# Fitting an antibody to a BLUF domain protein

A leucine on a β-strand sits in the middle of this site, with antibody tyrosines gathered around it and acidic residues just beyond. The target is a BLUF domain protein from Methylophaga, and the binder is an antibody Fv. All structures and effects on binding here come from computer prediction, so read them as informed estimates rather than measurements.

Target sequence: MYSITYVSKATEDYSQAQLLALLEVCHRNNLRDKLTGQLLYKDREFMQVLEGDEMVLKRVFEKICRDKRHKNILILDEGFIQQREFDDWSMGFNNLDEELQHHIPGYSDILNYPLTGHEFQAQPSLAQKLLLSFKSPPPV

Starting antibody: VH: EVKLVESGGDLVKPGGSLKLSCAASGFTFSDYYMSWVRQTPDKRLEWVATIYAGSGTTYYPDSVKGRFTISRDNAKNTLYLQIDSLKSEDTAIYFCARLPYYEDSAYWGQGTSVTVSS VL: DIVMTQSPATLSVTPGDRVSLSCRASQTIDTNLHWYQQKSHESPRLLIKFADTLISGIPSRFSGSGSGSDFTLSINSVEPEDVGVYYCQNSFGHPWTFGGGTKLEIK

Computed backbone of the complex, before any changes:
């Protein structure tokens, strides 16, 4: 099992409609490719953890690196992991209407709630720590 | 305050071995990928190794692959570089570095000098 | 390997001059280009990350531009403390490579 964690900068300020379109495509493609993890979007920044077969994941990541919707891609961690940490693939972003959240496969509401302290109840992996730090960004 | 302090540089003969150390402080060492970069006498900079924090995956340029081994001890906040089969072209100042991270600057130690001479 | 070519090798200037330092990559690296300054007897210091993002604490007279394979570091009014060697570094993929440097001198 292989994992890649990266951050990047969005090339524009994406609307809710554009983020929903991205979610739908990524959810479908990642399900097909048996990739799990989480993609977060906040303040023109992306962070993603992807998990799956090494060859498949590296091929998908090459396409991600060439995607014009973002730039300044920085791998924070990559390599073999003992087991998946995510049951599925999901995408989180703020300001989705609450009524829609219940009907959109692959949407995560993780960015809609403040940290409670329960997020640190286990020994989180580096990937989980990075996602939680993205949730509580320092301004500046 | 991020601080990186290298040690273990020495004068060695060709074919010898040396282990460099880098003591890290002022940040959560176990969260960051770390690198070694060397500066040769002609002032050129060459990246020579990176180790990722979670996975421990390592990368090297072809010029040192198979001879250099980067490692880390997260409990001791220490980065290592084992350099084997030393050649005269390995003569350099070796820097421990935390290269650009997503919300942060880059940090370099003061370097440790390795001289390979007959 | 991505070869980074810097020019000129040496740039001699008068304080107050506007200067531009060139860095060219042998293939596209998008904006995965970083600029460092190294003063005499010091370690390199990051000035600009990702082609154009000025690092906190670096004087605003420094700026970066470019995308793809051609990049420029600009100093809009050189000061005496700017003497040193300037390096560009690609981070597009392994191996990460540095340019040969541009030495900035005061006449």
């Amino acid at each position: 099992m292989y994992s890649i964690t990266y951050v990047s900068k969005a090339t524009e300020d994406y609307s809710q409609a554009q983020l929903l379109a991205l979610l739908e495509v990524c959810h479908r493609n990642n399900l097909r490719d048996k990739l799990t993890g989480q993609l977060l979007y906040k303040d023109r920044e992306f962070m993603q953890v992807l998990e799956g077969d090494e060859m498949v994941l590296k091929r998908v990541f090459e396409k991600i690196c060439r995607d014009k919707r973002h730039k300044n891609i920085l791998i924070l961690d990559e390599g073999f992991i003992q087991q998946r940490e995510f049951d599925d693939w999901s995408m989180g972003f703020n300001n989705l209407d609450e009524e829609l959240q219940h009907h959109i496969p692959g949407y995560s509401d993780i960015l809609n709630y403040p940290l409670t302290g329960h997020e640190f109840q286990a020994q989180p992996s580096l990937a989980q720590k990075l996602l939680l730090s993205f949730k509580s960004p320092p301004p500046v | 305050e991020v601080k990186l302090v290298e040690s273990g540089g020495d004068l060695v003969k060709p074919g010898g071995s040396l282990k460099l150390s880098c003591a890290a402080s002022g940040f959560t060492f176990s969260d960051y990928y770390m690198s070694w970069v060397r500066q040769t006498p002609d002032k050129r900079l060459e990246w020579v190794a990176t180790i990722y924090a979670g996975s421990g995956t390592t990368y090297y340029p072809d010029s040192v692959k198979g001879r250099f081994t980067i490692s880390r001890d997260n409990a001791k906040n220490t980065l290592y570089l084992q350099i084997d089969s030393l050649k005269s072209e390995d003569t350099a100042i070796y820097f421990c570095a935390r290269l650009p991270y997503y919300e942060d600057s880059a940090y370099w130690g003061q370097g440790t000098s390795v001289t390979v001479s007959s | 390997d991505i070869v980074m070519t810097q020019s000129p090798a040496t740039l001699s200037v008068t304080p107050g001059d506007r200067v531009s330092l060139s860095c060219r990559a042998s293939q596209t690296i998008d904006t995965n280009l970083h600029w460092y300054q190294q003063k005499s007897h010091e370690s390199p210091r990051l000035l600009i990350k990702f082609a154009d993002t000025l690092i906190s604490g670096i004087p605003s007279r420094f700026s970066g531009s470019g995308s793809g394979s051609d990049f420029t570091l600009s100093i809009n009014s050189v000061e005496p403390e700017d003497v040193g060697v300037y390096y560009c570094q690609n981070s597009f993929g392994h191996p990460w490579t540095f340019g040969g440097g541009t030495k900035l001198e005061i006449k």

H: and L: mark heavy- and light-chain residues, and residues without a prefix belong to the target. Numbering is sequential along each chain. Initially, CDR-H2 follows the strand from Ile75 to Gly79, CDR-H3 reaches Val7, Met47 and that central Leu76, and the light chain meets Asn72. Each trial modifies the incumbent, the leading design at that point.

## 1. H:Tyr102→Ile and L:Phe50→His

This pair is a far poorer predicted binder and is dropped. In the incumbent, H:Tyr102 of CDR-H3 covers Val7, Met47 and Leu76, while L:Phe50 of CDR-L2 rests against Asn72. The variant cannot be placed reliably. Reduced nonpolar coverage is a plausible cause, but neither change can be blamed alone.

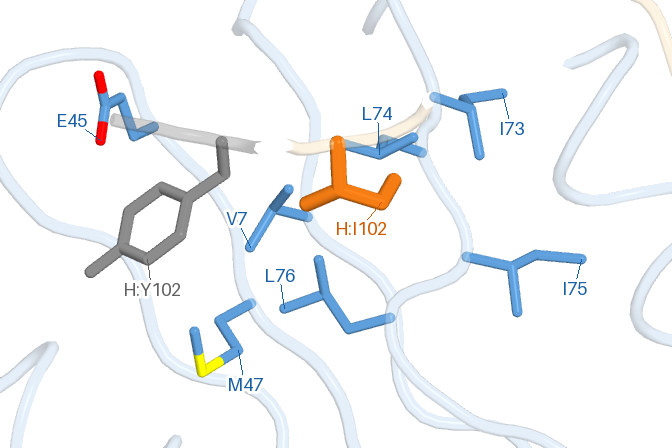
H:Tyr102→Ile overlaid on the incumbent's pose near Val7, Met47 and Leu76, with the old side chain gray, the new one orange and target residues blue. Only one of the repeated predictions is pictured each time, with dashes for its possible hydrogen bonds; the discussion ignores those that don't recur across predictions.

## 2. H:Glu103→Arg and L:Asn32→Gln

The result is a better predicted binder and becomes the incumbent. H:Glu103 in CDR-H3 puts a negative charge beside Glu45. Arginine forms a salt bridge there instead, hydrogen-bonds to the backbone of Ser133 and Ser136, and lies against Pro138 and Pro139, although it also approaches the positive Lys42.

In CDR-L1, the longer glutamine reaches the Ile73 backbone with a hydrogen bond, where asparagine only grazes the loop. Either change, or both, could supply the gain.

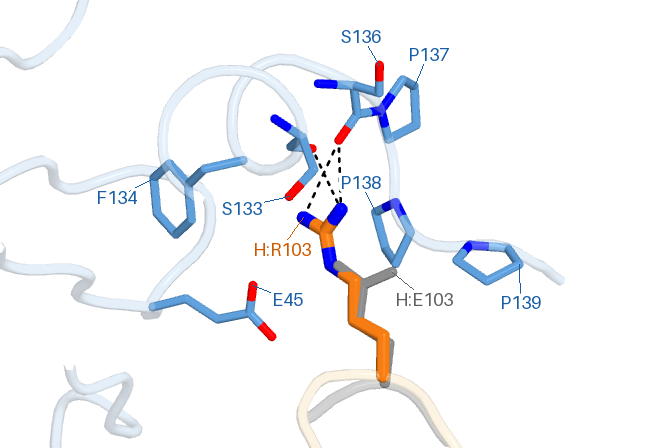
H:Glu103→Arg with Glu45, Ser133, Ser136, Pro138 and Pro139.

## 3. H:Tyr102→Val

Valine makes a much poorer predicted binder, so tyrosine stays. The short side chain keeps Val7 but loses Met47 and Leu76, and new hydrogen bonds from H:Ser55 to Asp77 do not compensate. This single change suggests that being hydrophobic is not enough: the side chain must also span the patch.

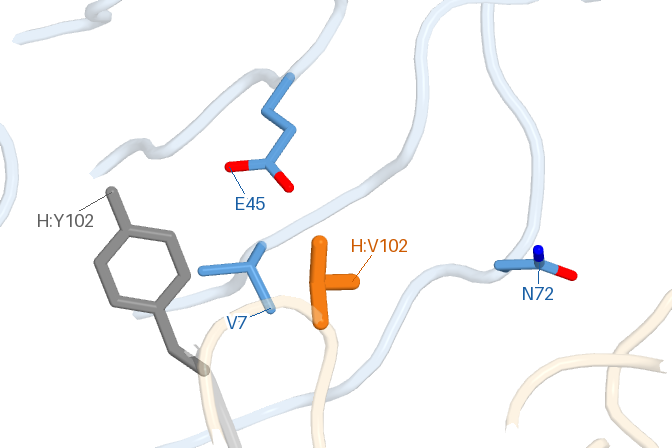
H:Tyr102→Val near Val7, Glu45 and Asn72, with the incumbent overlaid on the new pose.

## 4. H:Tyr52→Asp and H:Thr57→Asp

A far poorer predicted binder results, and both CDR-H2 changes are discarded. H:Tyr52 normally lies along Ile75 through Glu78, and H:Thr57 hydrogen-bonds to the Glu78 backbone. No dependable pose emerges for the variant. Losing the ring while adding negative charge near Asp77 and Glu78 is probably a bad match.

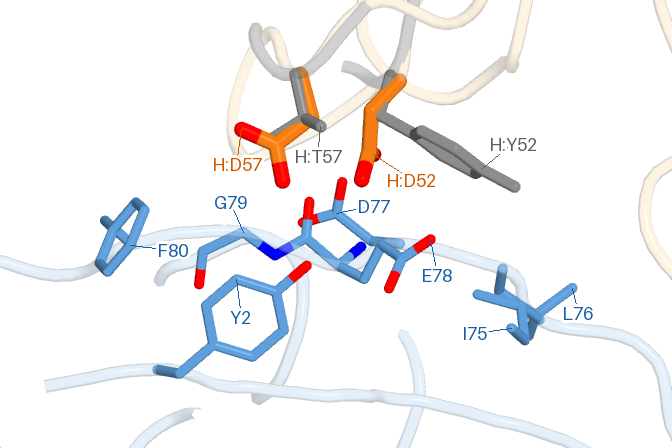
H:Tyr52→Asp and H:Thr57→Asp overlaid on the incumbent's pose beside Ile75 through Phe80.

## 5. H:Tyr33→Arg and H:Ser55→Trp

This variant is about as good a predicted binder as the incumbent, which stays. Arginine in CDR-H1 retains the tyrosine's Leu76 contact and adds a hydrogen bond to the Ile75 backbone. Tryptophan in CDR-H2 trades the serine's bond to the Glu78 backbone for broader contact with Ser3, Glu78, Gly79 and Ile81.

Meanwhile, H:Tyr101 and H:Tyr102 leave Leu76 and pick up contacts on the helix running from Leu126 to Ser133. Gains and losses may simply cancel.

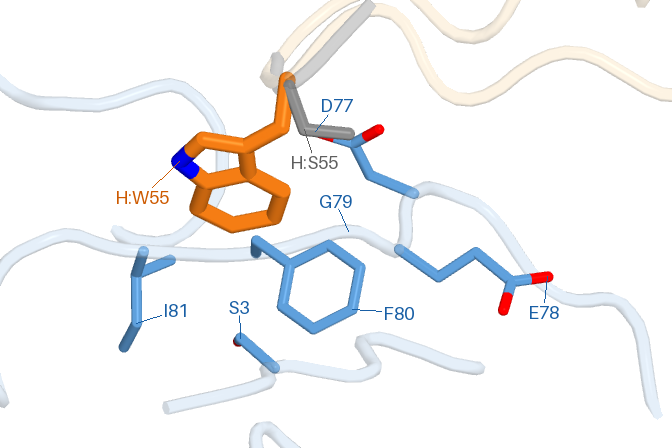
H:Ser55→Trp with Ser3, Glu78, Gly79 and Ile81.

## 6. H:Asp31→Gly

Glycine gives an essentially equivalent predicted binder and is not adopted. This CDR-H1 change removes a salt bridge with Lys129 and most of the contact with Leu126. Salt bridges compete with water, which may explain why this one seems to contribute so little.

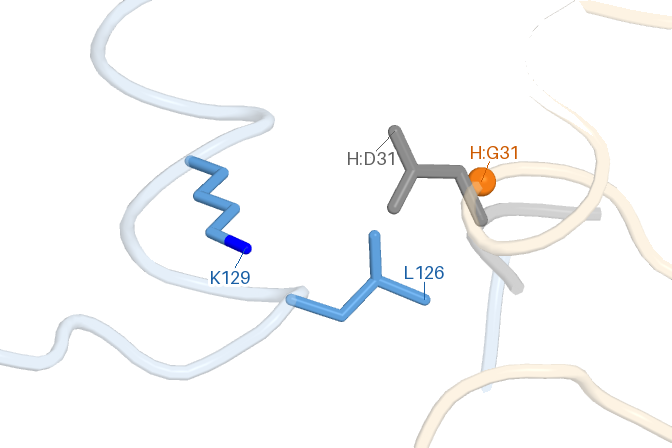
H:Asp31→Gly beside Leu126 and Lys129.

## 7. H:Arg103→Phe

With phenylalanine, the antibody is a poorer predicted binder, so arginine remains. The ring touches Glu45 but cannot pair with its charge, and the backbone hydrogen bonds and proline contacts disappear. Bulk alone apparently cannot replace a long, positive hydrogen-bond donor here.

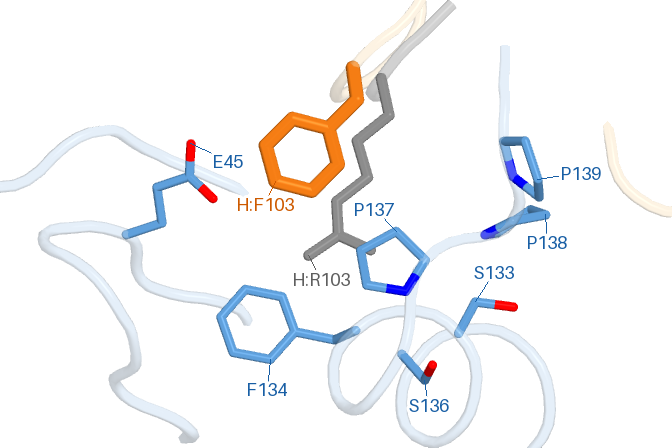
H:Arg103→Phe with Glu45 and the Ser133 to Pro139 segment.

## 8. H:Tyr52→Ala and H:Tyr102→Trp

Together these make a much poorer predicted binder, and neither is kept. Alanine removes the ring along Ile75 through Glu78, while tryptophan enlarges the one over Val7, Met47 and Leu76. The modelled arrangement is too uncertain to interpret, and the pairing leaves open whether tryptophan alone would fit.

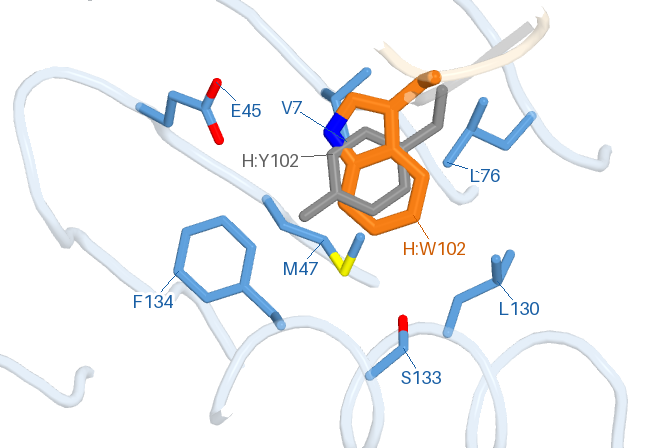
H:Tyr102→Trp near Val7, Met47, Leu76 and Leu130.

## 9. H:Ser55→Thr

Threonine yields a better predicted binder and takes over as the incumbent. It keeps the serine's hydrogen bond to the Glu78 backbone and its contact with Gly79. It also bonds to Asp77 through both backbone and side chain, and fits against Asp77 and Glu78. The extra methyl group probably adds packing and helps orient the hydroxyl.

Elsewhere, H:Arg103 loses its Ser133 bond but is no longer close to Lys42.

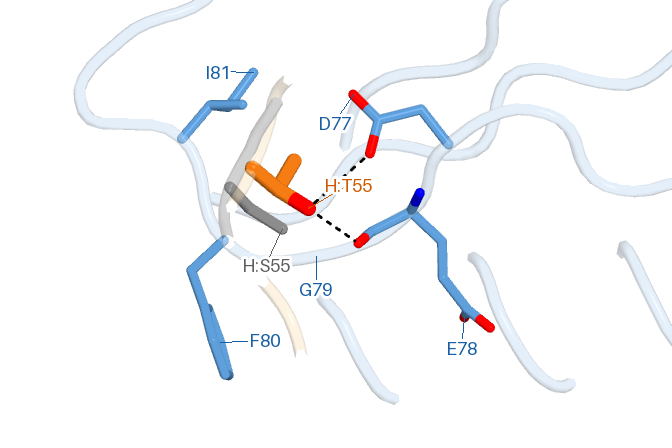
H:Ser55→Thr with Asp77, Glu78 and Gly79.

## 10. L:Thr31→Ile

This CDR-L1 variant is a far poorer predicted binder and is set aside. Threonine hydrogen-bonds to Asn72, which an isoleucine side chain cannot do, and the complex no longer has a trustworthy pose. The hydroxyl seems to matter at this polar loop.

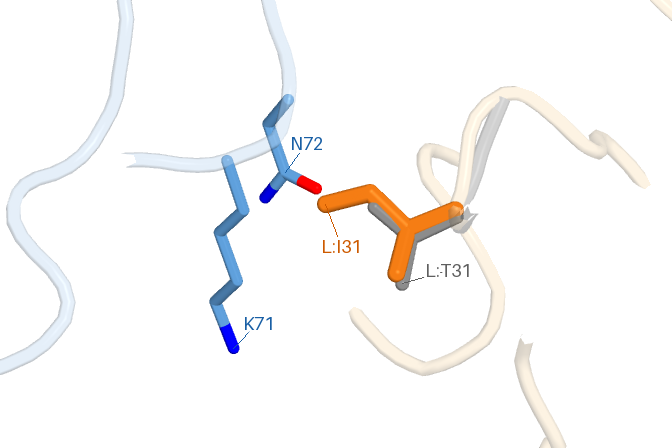
L:Thr31→Ile overlaid on the incumbent's pose beside Lys71 and Asn72.

## 11. H:Tyr52→Glu

Glutamate leaves a much poorer predicted binder, and the incumbent stands. The tyrosine's broad contact with Ile75 through Glu78 gives way to an uncertain placement. Repulsion from the acidic strand may contribute, but loss of the ring is what this variant shares with the aspartate and alanine versions.

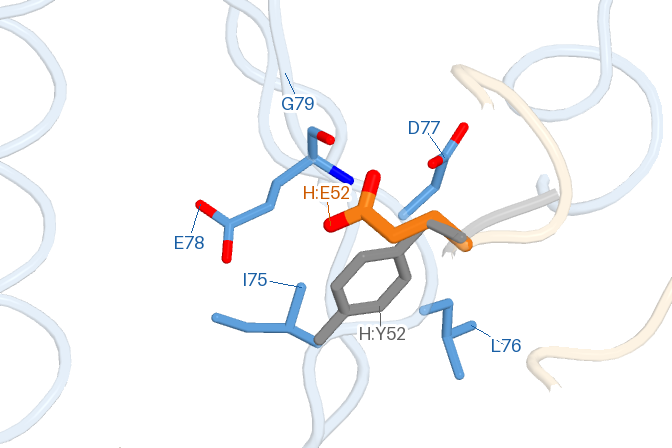
H:Tyr52→Glu overlaid on the incumbent's pose along Ile75 through Gly79.

## 12. H:Ala53→Ile

The outcome is a far poorer predicted binder, so alanine stays. This CDR-H2 residue only brushes Asp77 and Leu126, and its slight contacts do not explain why the variant lacks a reliable pose. A branched side chain might crowd the interface or distort the loop.

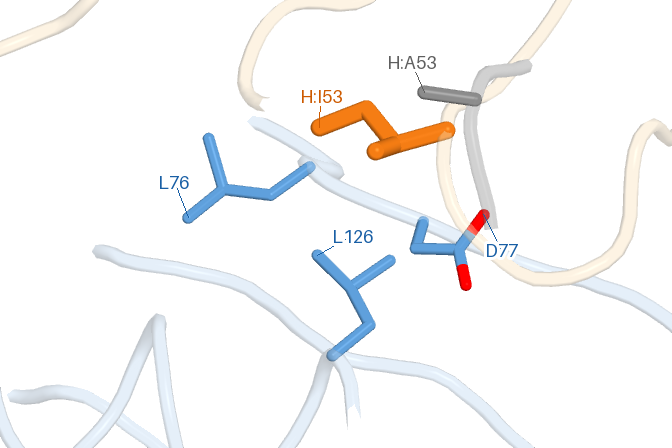
H:Ala53→Ile near Leu76, Asp77 and Leu126.

## 13. H:Arg103→Gly and L:Gln32→Asn

This combination is a poorer predicted binder and is not carried forward. Glycine gives up the Glu45 salt bridge and the Ser136 backbone bond, and only skims the prolines. Asparagine loses the bond to the Ile73 backbone. Trial 7 supports a role for the arginine, but the glutamine's share remains unresolved.

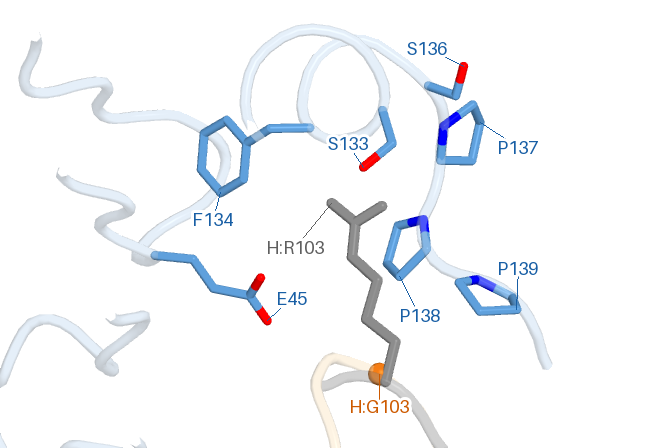
H:Arg103→Gly with Glu45, Ser136, Pro138 and Pro139.

## 14. L:Thr31→Ala and L:Phe50→Met

These changes produce a much poorer predicted binder and are dropped. Both positions still meet Asn72: alanine hydrogen-bonds through its backbone, and methionine takes over the ring's contact. The contacts therefore explain little of so large a fall. Losing the hydroxyl would fit trial 10, though losing the flat ring could also matter.

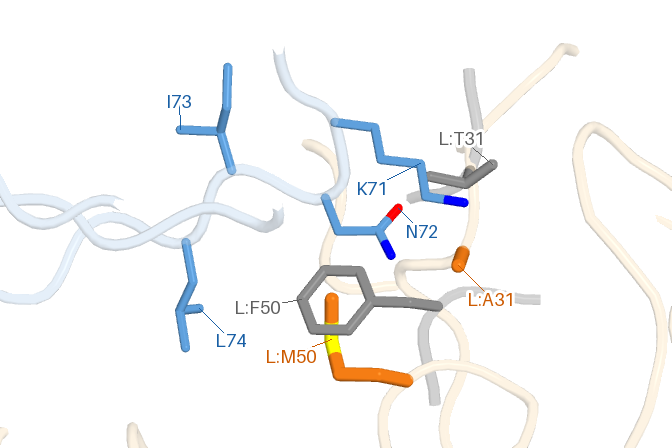
L:Thr31→Ala and L:Phe50→Met beside Lys71 through Leu74.

## 15. H:Pro100→Tyr

Tyrosine makes a better predicted binder and joins the incumbent. The CDR-H3 proline hardly reaches Leu74, whereas the new ring settles against Leu76, and H:Tyr101 gives up its own contact there. Position 100 may offer a better angle on the leucine, or removing proline may let the loop relax.

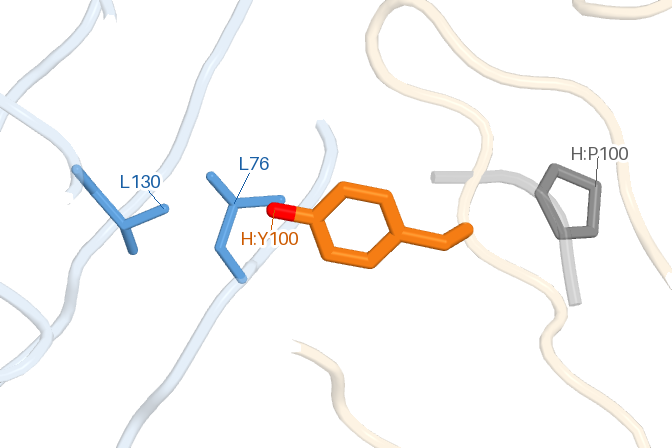
H:Pro100→Tyr with Leu76 and Leu130.

## 16. H:Tyr33→Ser and H:Gly54→Arg

The pair is a far poorer predicted binder, and the incumbent holds. Arginine in CDR-H2 keeps the glycine's backbone bond to Asp77 and adds salt bridges with Glu51 and Glu85, plus a hydrogen bond to Ser3. Serine, however, scarcely reaches Leu76, and H:Tyr52 loses Ile75.

Uncovering the leucine may be costly, since arginine at position 33 keeps that contact in the neutral trial 5. Replacing glycine could also strain the loop.

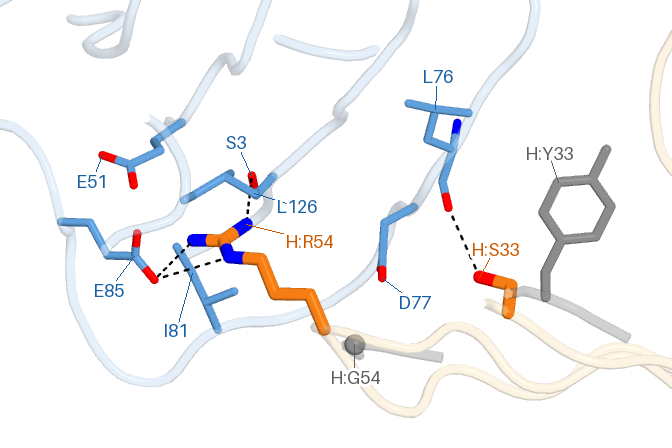
H:Tyr33→Ser and H:Gly54→Arg with Ser3, Glu51, Leu76, Asp77 and Glu85.

## What this target wants

The best design comes from trial 15 and carries H:Ser55→Thr, H:Pro100→Tyr, H:Glu103→Arg and L:Asn32→Gln. It is a far better predicted binder than the start, with a confidently modelled interface.

Final antibody: VH: EVKLVESGGDLVKPGGSLKLSCAASGFTFSDYYMSWVRQTPDKRLEWVATIYAGTGTTYYPDSVKGRFTISRDNAKNTLYLQIDSLKSEDTAIYFCARLYYYRDSAYWGQGTSVTVSS VL: DIVMTQSPATLSVTPGDRVSLSCRASQTIDTQLHWYQQKSHESPRLLIKFADTLISGIPSRFSGSGSGSDFTLSINSVEPEDVGVYYCQNSFGHPWTFGGGTKLEIK

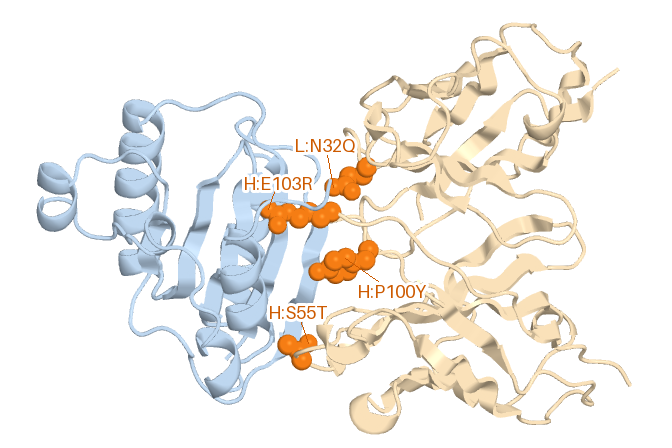
The final complex, with the target pale blue, the antibody pale orange and side chains that differ from the start as orange spheres.

The predictions favor large side chains around Leu76: tyrosine at H:52 along the strand, at H:100 against the leucine, and at H:102 extending over Val7 and Met47. H:33 seems to need enough length to reach Leu76 too.

Around that core, they favor matched polar groups: threonine at H:55 for Asp77 and Glu78, arginine at H:103 for Glu45 and the C-terminal loop, and threonine at L:31 for Asn72. Glutamine at L:32 and phenylalanine at L:50 are sensible to retain, though neither is tested alone. The H:Asp31 salt bridge looks dispensable.

The predictions argue against shrinking the central tyrosines, placing acids against the acidic strand, adding bulk at H:53, or removing the L:31 hydroxyl. Extra salt bridges are no guarantee of a better design, especially when they come with weaker coverage of Leu76.